# Nanobody design against a DUF86 domain-containing protein

The target was a DUF86 domain-containing protein from Bacteroidales.

Target sequence: MRETAKDKGRLQHILSSIERVQEFTKGMSKEELVNDTLHLHATVYNVQIVGEAVYKLTKEFKESHTETPWRMIEKMRHILVHDYYQINLDILWIVINEDLPVLEEQIKKYISDFKE

Starting nanobody, numbered sequentially along the chain: QVQLVESGGGLVQAGGSLRLSCAASGRTSSAYYMGWFRQAQGKEREFVATINLKSGSTYYTNSVKGRFTISRDDATNTVYLQMNSLKPEDTAIYYCAALKTRGFLRMLDAEAYNYWGQGTQVTVSS

Folding the sequences together gives this model.
């Protein structure tokens, strides 16, 4: 079962992407982020990577860790970037400050539970 | 435990308006969001609108933006959905729901909601 063994690496990629979002938005207000296109797009990119990486986790892993809302995280890229070129900034700000911190904590625990 | 009771549904002509109410009772201080979902015949229950009970921030599905307004009266623990410019596509059973946990992704997920009303029918005729 090599696909399940790859889930730890996928979790580490998720964690790295969350940490980049935190770095890119450190010390910024919502208004500052909105007005800084470089940081904004880099932040959105990493949030989308989180969704893509979650999609790649095995079904077996996701079914054994049901406290994490995997289905909604997978949809996150479609939620944040709807209408051609338009980013939903209010949603992005909430995801950064509420969803990602909880997800980060869960991902760290899941990584620590691996016994390679 | 939270109990939710909807009212205000009915039959209305296209272009008309309705105001839905959701009265909450019980331990309402444990909820972070209250909002509305709807289910048209033969379809899945879909997110319509929500209000963050701590901040007052509101969120809407795209198809209702500009036409629907969610609001809250803290004194009566009642959440309202003002529905203007109604279309036949808005025909559905409307459910009030309450969510105990934070998170935008959970807010959109009907399966995450802890408490549900019994629903109120809205029918928009052409």

All structures and binding outcomes described here came from a structure prediction model, and none was measured.

1. The first mutant, p.Arg106Tyr/p.Ala112Arg in CDR3, improved predicted binding and became the running best. The starting nanobody could not be placed reliably on the target. Now binder Tyr106 hydrogen-bonded to the target's Gln106 and Glu67 backbone, binder Arg112 bonded to the backbone of target Thr66 and Thr68, and both lay against target Pro69. Aromatic rings sit well on proline, and arginine suits exposed loop carbonyls, so either replacement could have helped.

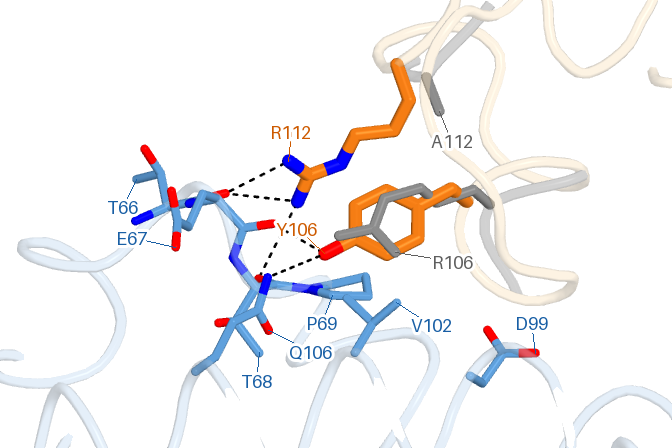
Close-up of p.Arg106Tyr/p.Ala112Arg, with old side chains gray, new ones orange, and target residues including Thr66 to Pro69 and Gln106 blue. Throughout, dashed lines are the polar contacts of just the one model drawn; the text counts only contacts that most of the models share.

2. With p.Tyr59Asp/p.Leu105Ile, computed binding went down sharply. In the running best, CDR2 Tyr59 rested on target Ile91 and Ile94, and CDR3 Leu105 on target Met72, Ile73 and Asp99. The mutant had no dependable binding position. A carboxylate probably suited the isoleucines poorly, and branching nearer the backbone may have disturbed binder position 105, but the effects could not be separated.

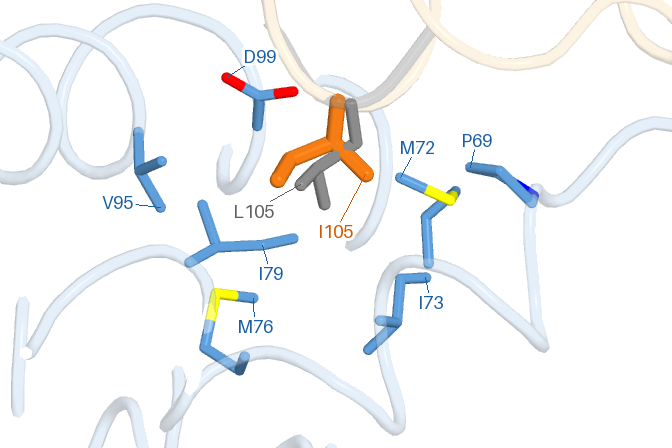
The p.Leu105Ile replacement beside target Met72, Ile73 and Asp99.

3. The single replacement p.Arg112Glu reduced predicted binding. The binder's arginine had hydrogen-bonded to the backbone of target Thr66 and Thr68, and with glutamate the nanobody's placement became uncertain. A charged glutamate side chain cannot donate hydrogen bonds to carbonyls and may also have been repelled by nearby target Glu67.

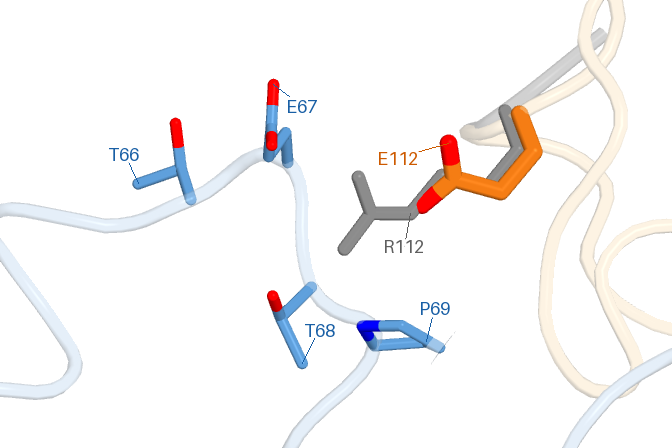
The p.Arg112Glu mutant laid onto the earlier pose, with target Thr66 to Pro69.

4. For p.Leu105Phe/p.Tyr106Phe, predicted binding was essentially unchanged, and the running best stayed. The larger binder Phe105 additionally reached target Pro69, Met76, Ile79 and Val95, and the backbone of binder Gly103 gained a hydrogen bond to target Glu98. Binder Phe106, lacking a hydroxyl, lost the bonds to target Glu67 and Gln106. The gains and losses may have cancelled.

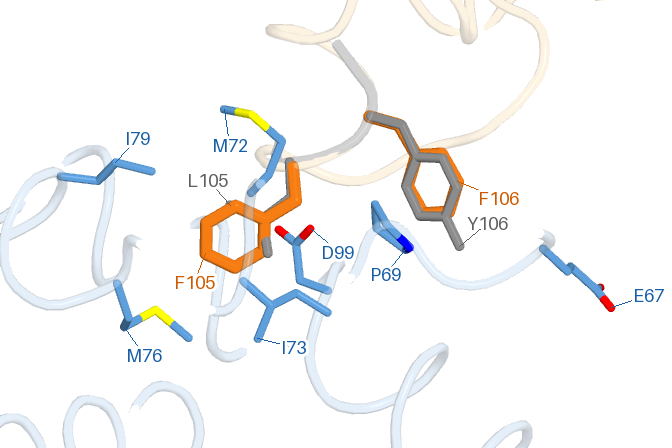
The p.Leu105Phe/p.Tyr106Phe pair among target Glu67, Pro69, Met72, Met76 and Ile79.

5. The mutant p.Gly103Arg/p.Phe104Leu greatly reduced predicted binding. In CDR3, Gly103 had grazed target Glu98 and Asp99, while Phe104 had covered target Ile79, Ile91 and Ile94. No convincing complex emerged afterwards. Arginine may have crowded the loop despite the acidic neighbours, or leucine may have filled the isoleucine patch less well than a ring.

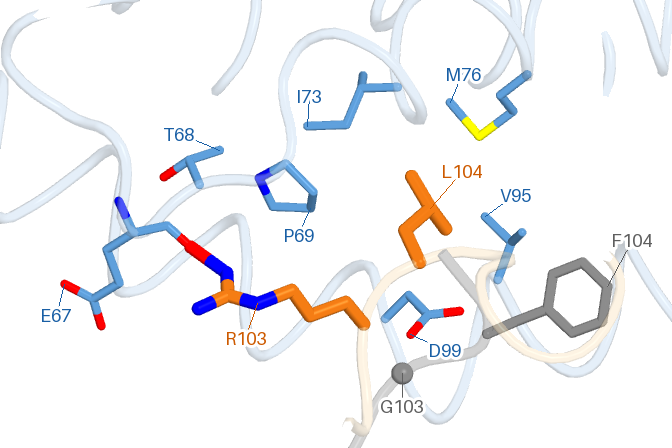
The p.Gly103Arg/p.Phe104Leu pair with target Pro69, Ile73, Met76, Val95 and Asp99.

6. With p.Phe104Tyr/p.Asp109Glu, computed binding went up, and both CDR3 replacements were carried forward. Binder Tyr104 kept the phenylalanine's contacts. Binder Glu109, a methylene longer than aspartate, reached target Met72 from a position that had lacked a steady partner. The binder's Gly103 backbone also bonded to target Glu98, and its Tyr106 met target Val102. The extra reach or a small settling of the loop could explain the gain.

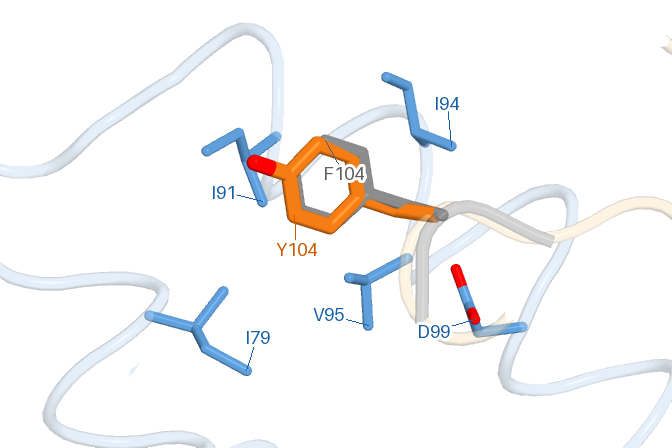
The p.Phe104Tyr replacement beside target Ile79, Ile91 and Ile94.

7. In p.Tyr33Arg/p.Tyr104Glu, predicted binding was much reduced. CDR1 Tyr33 had hydrogen-bonded to target Glu98, but arginine there found no lasting partner despite its complementary charge. Binder Glu104 sat against target Ile91, Ile94 and Val95, probably a costly setting for a carboxylate. The nanobody shifted, and new bonds from its Tyr32 and Arg102 to target Glu98 evidently did not compensate.

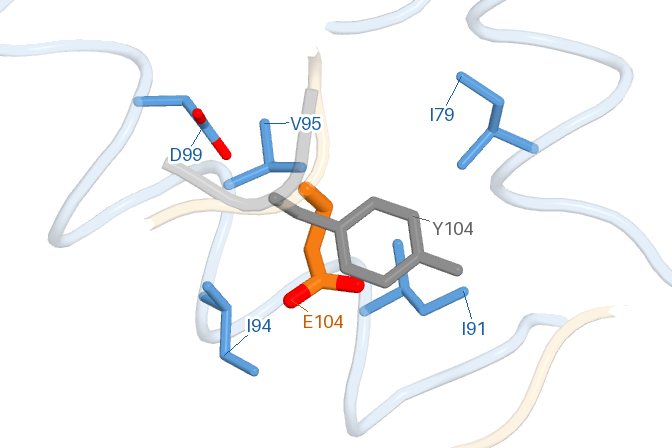
The p.Tyr104Glu replacement with target Ile79, Ile91, Ile94 and Val95.

8. The pair p.Tyr59Leu/p.Tyr106Phe sent computed binding far down. Leucine at binder position 59 lost the tyrosine's hold on target Ile94. Binder Phe106 stayed against target Pro69 and Val102 but gave up the hydrogen bonds to target Glu67 and Gln106. Its tolerance in mutant 4 hinted that the CDR2 change mattered here, although binder Phe105 could have masked a cost in that earlier mutant.

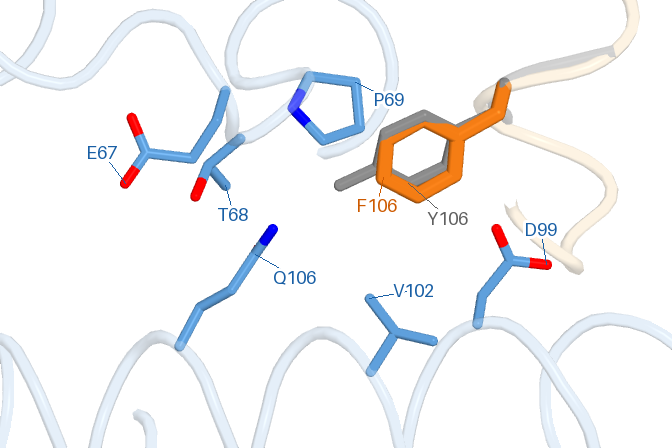
The p.Tyr106Phe replacement near target Glu67, Pro69, Val102 and Gln106.

9. The mutant p.Ser55Asp/p.Arg102Pro improved predicted binding and became the running best. CDR2 position 55 had no persistent target contact before or after. In CDR3, Pro102 lay against target Glu98 and Val102 as arginine had, and binder Thr101 now also touched that valine. These small changes explained little. Proline may have stiffened the loop in a suitable shape, but its effect was not isolated.

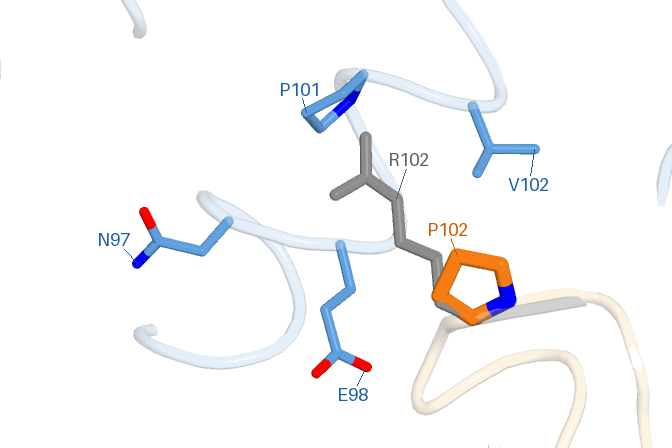
The p.Arg102Pro replacement beside target Asn97, Glu98, Pro101 and Val102.

10. With p.Tyr32Pro/p.Tyr104Leu, predicted binding was strongly reduced. Binder Leu104 retained the backbone bond to target Asp99 and contact with target Ile91, but no longer reached target Ile79 or Ile94. CDR1 Tyr32 had only brushed target Glu98, so any harm from proline there more likely came through loop shape. Thinner coverage of the isoleucines was another plausible cause.

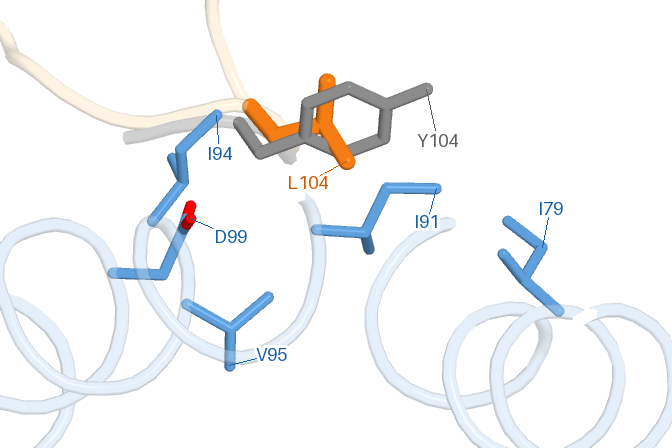
The p.Tyr104Leu replacement with target Ile79, Ile91, Ile94 and Asp99.

11. For p.Tyr104Phe/p.Tyr106Leu, computed binding went down steeply. Binder Leu106 lost the tyrosine's hydrogen bonds and merely skimmed target Pro69 and Met72. Binder Phe104 lay against target Ile73 and Asp99 instead of the usual patch, and binder Thr101 and Pro102 came away from target Val102. Since phenylalanine had served at position 104 in an earlier running best, the leucine was the likelier cause.

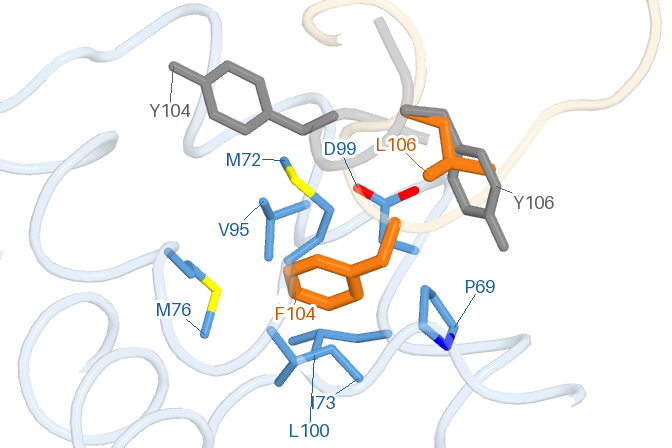
The p.Tyr104Phe/p.Tyr106Leu pair, with the old binder laid onto the new pose near target Pro69, Met72, Ile73 and Asp99.

12. The replacements p.Tyr59Trp/p.Tyr104Pro greatly reduced predicted binding. Both binder tyrosines had rested on target Ile94, and without them the model found no trustworthy arrangement. Proline has neither an aromatic ring nor an amide hydrogen, so it probably disrupted the packing of binder position 104 and its backbone bond to target Asp99. The effect of the bulkier tryptophan remained unknown.

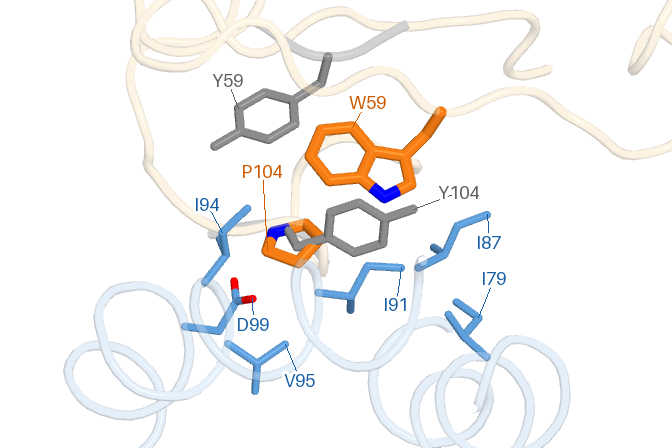
The p.Tyr59Trp/p.Tyr104Pro pair with target Ile79, Ile87, Ile91, Ile94 and Asp99.

13. With p.Tyr33Leu/p.Leu108Phe, computed binding went down by a wide margin. Binder Tyr33 had leaned on target Glu98 and hydrogen-bonded to it, whereas CDR3 Leu108 had made only glancing contact with target Met72. The mutant could not be positioned with confidence. As in mutant 7, losing the Tyr33 hydroxyl was a plausible cost, though the added ring may also have crowded CDR3.

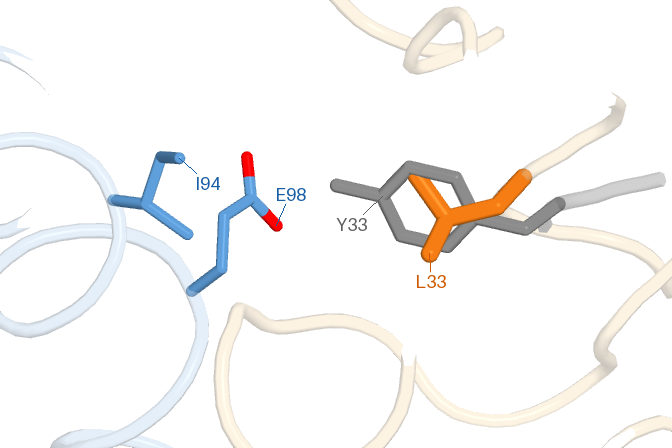
The p.Tyr33Leu replacement beside target Ile94 and Glu98.

14. The mutant p.Tyr59Arg/p.Tyr106Phe reduced predicted binding. Binder Arg59 traded the tyrosine's packing on target Ile94 for faint contact with target Asp90, Ile91 and Ile94, forming no salt bridge. Binder Phe106 again kept its packing and lost its hydrogen bonds. The decline was milder than in mutant 8, perhaps because arginine reaches farther than leucine, but the two mutants had different parents.

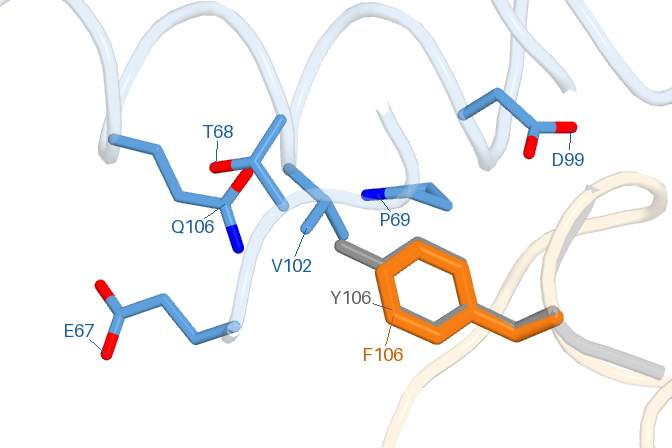
The p.Tyr106Phe replacement with target Glu67, Pro69, Val102 and Gln106.

15. The lone replacement p.Met107Ala improved predicted binding and was carried forward. Neither side chain at this CDR3 position made steady contact with the target, so the effect was presumably indirect, with less bulk letting the binder settle differently. Binder Tyr59 gained contact with target Asp90 and Ile91, and the binder's Tyr104 backbone bonded to target Glu98. In exchange, binder Thr101, Pro102 and Tyr104 lost packing against target Val102, Glu98 and Ile79, respectively.

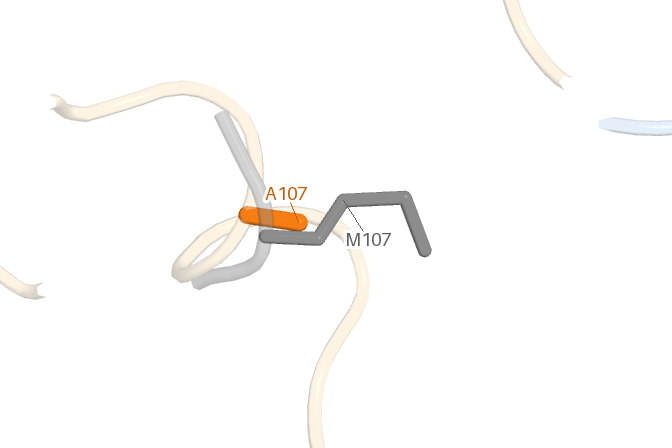
The p.Met107Ala replacement, with no target residue close enough to be drawn.

16. In p.Leu105Phe/p.Arg112Ser, predicted binding was sharply reduced. The short binder Ser112 lost the bonds to the backbone of target Thr66 and Thr68 and scarcely reached target Pro69. Binder Phe105 exchanged target Ile73 for Met76 and Val95, while binder Tyr59 and Tyr104 each lost some packing. Mutants 3 and 4 pointed to removal of the arginine as the more probable cause.

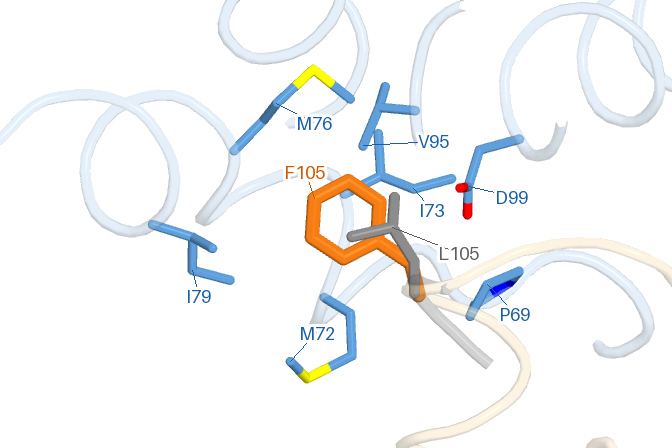
The p.Leu105Phe replacement among target Met72, Ile73, Met76, Ile79 and Val95.

17. With p.Asp55Thr/p.Pro102Ile, computed binding went far down. Binder Asp55 had lightly touched target Ile94, and binder Pro102 had rested on target Val102. The mutant lacked a well-defined placement. The contacts did not explain this, since isoleucine should suit a valine neighbour. As both arginine and proline had been accommodated at binder position 102, isoleucine's branching may have strained the loop, though the threonine could also have contributed.

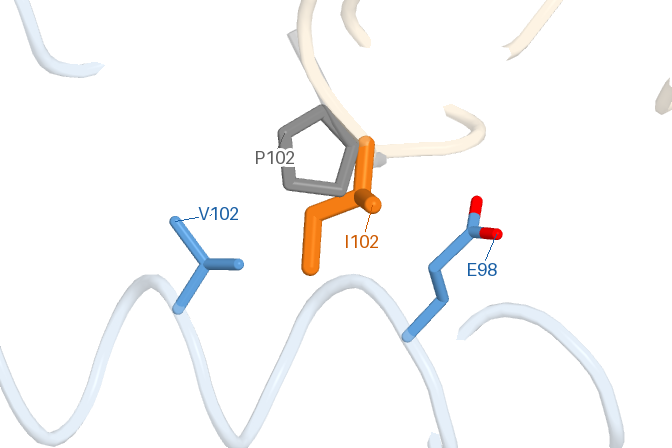
The p.Pro102Ile replacement laid onto the earlier pose, beside target Glu98 and Val102.

18. The replacement p.Gly103Glu greatly reduced predicted binding. The backbone of binder Gly103 had hydrogen-bonded to target Glu98, and with glutamate no reliable complex was predicted. Repulsion from target Glu98 and Asp99 was possible. However, the oppositely charged arginine had also fared badly as part of mutant 5, suggesting a need for glycine's small size or backbone freedom.

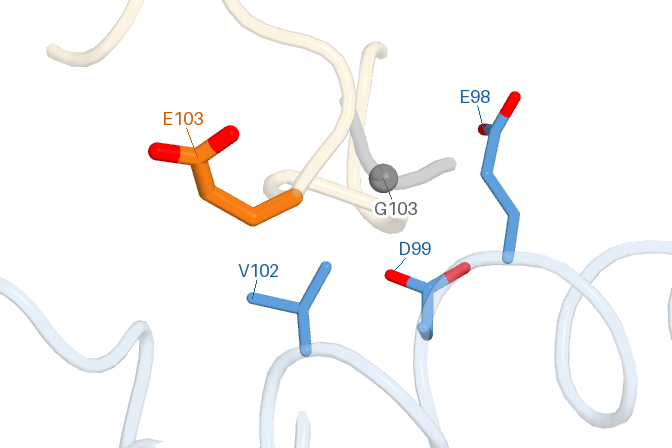
The p.Gly103Glu mutant laid onto the earlier pose, with target Glu98, Asp99 and Val102.

The best design overall was mutant 15, which carried p.Ser55Asp/p.Arg102Pro/p.Phe104Tyr/p.Arg106Tyr/p.Met107Ala/p.Asp109Glu/p.Ala112Arg. Its predicted binding was greatly improved over the start, and its interface was modelled with confidence.

Final sequence: QVQLVESGGGLVQAGGSLRLSCAASGRTSSAYYMGWFRQAQGKEREFVATINLKDGSTYYTNSVKGRFTISRDDATNTVYLQMNSLKPEDTAIYYCAALKTPGYLYALEAERYNYWGQGTQVTVSS

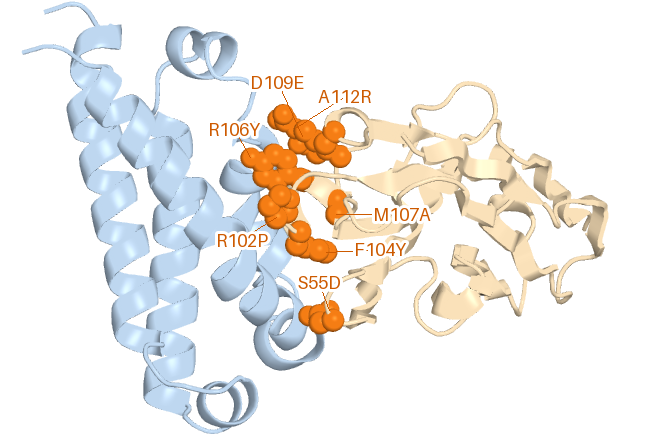
The whole final complex, with the target pale blue, the binder pale orange and side chains that differ from the start as orange spheres.

The predictions favored a binder whose CDR3 gripped the target's Thr66 to Pro69 loop while covering the neighbouring helices. At the loop, they favored long hydrogen-bond donors that could also lie against proline: binder Tyr106 and Arg112. On the helices, they favored an aromatic ring at binder position 104 and the CDR2 Tyr59 over target Ile91 and Ile94. Binder position 105 suited a hydrophobic side chain, leucine or possibly phenylalanine, against target Met72, Ile73 and Ile79. Binder Leu108 and Glu109 also met target Met72, and that glutamate formed a salt bridge with target Arg71.

Target Glu98 and Asp99 were best served by neutral partners: the backbone of binder residues 103 to 105, with binder Tyr33 and Asn52 also bonding to the glutamate. Glycine at binder position 103, alanine at 107 and, less certainly, proline at 102 were favored, probably for loop shape.

The clearest things to avoid in these predictions were glutamates at binder positions 103 and 112. Paired replacements also argued, less directly, against a non-aromatic residue at 104, leucine at 106, serine at 112, and giving up the binder's tyrosines at 33 and 59.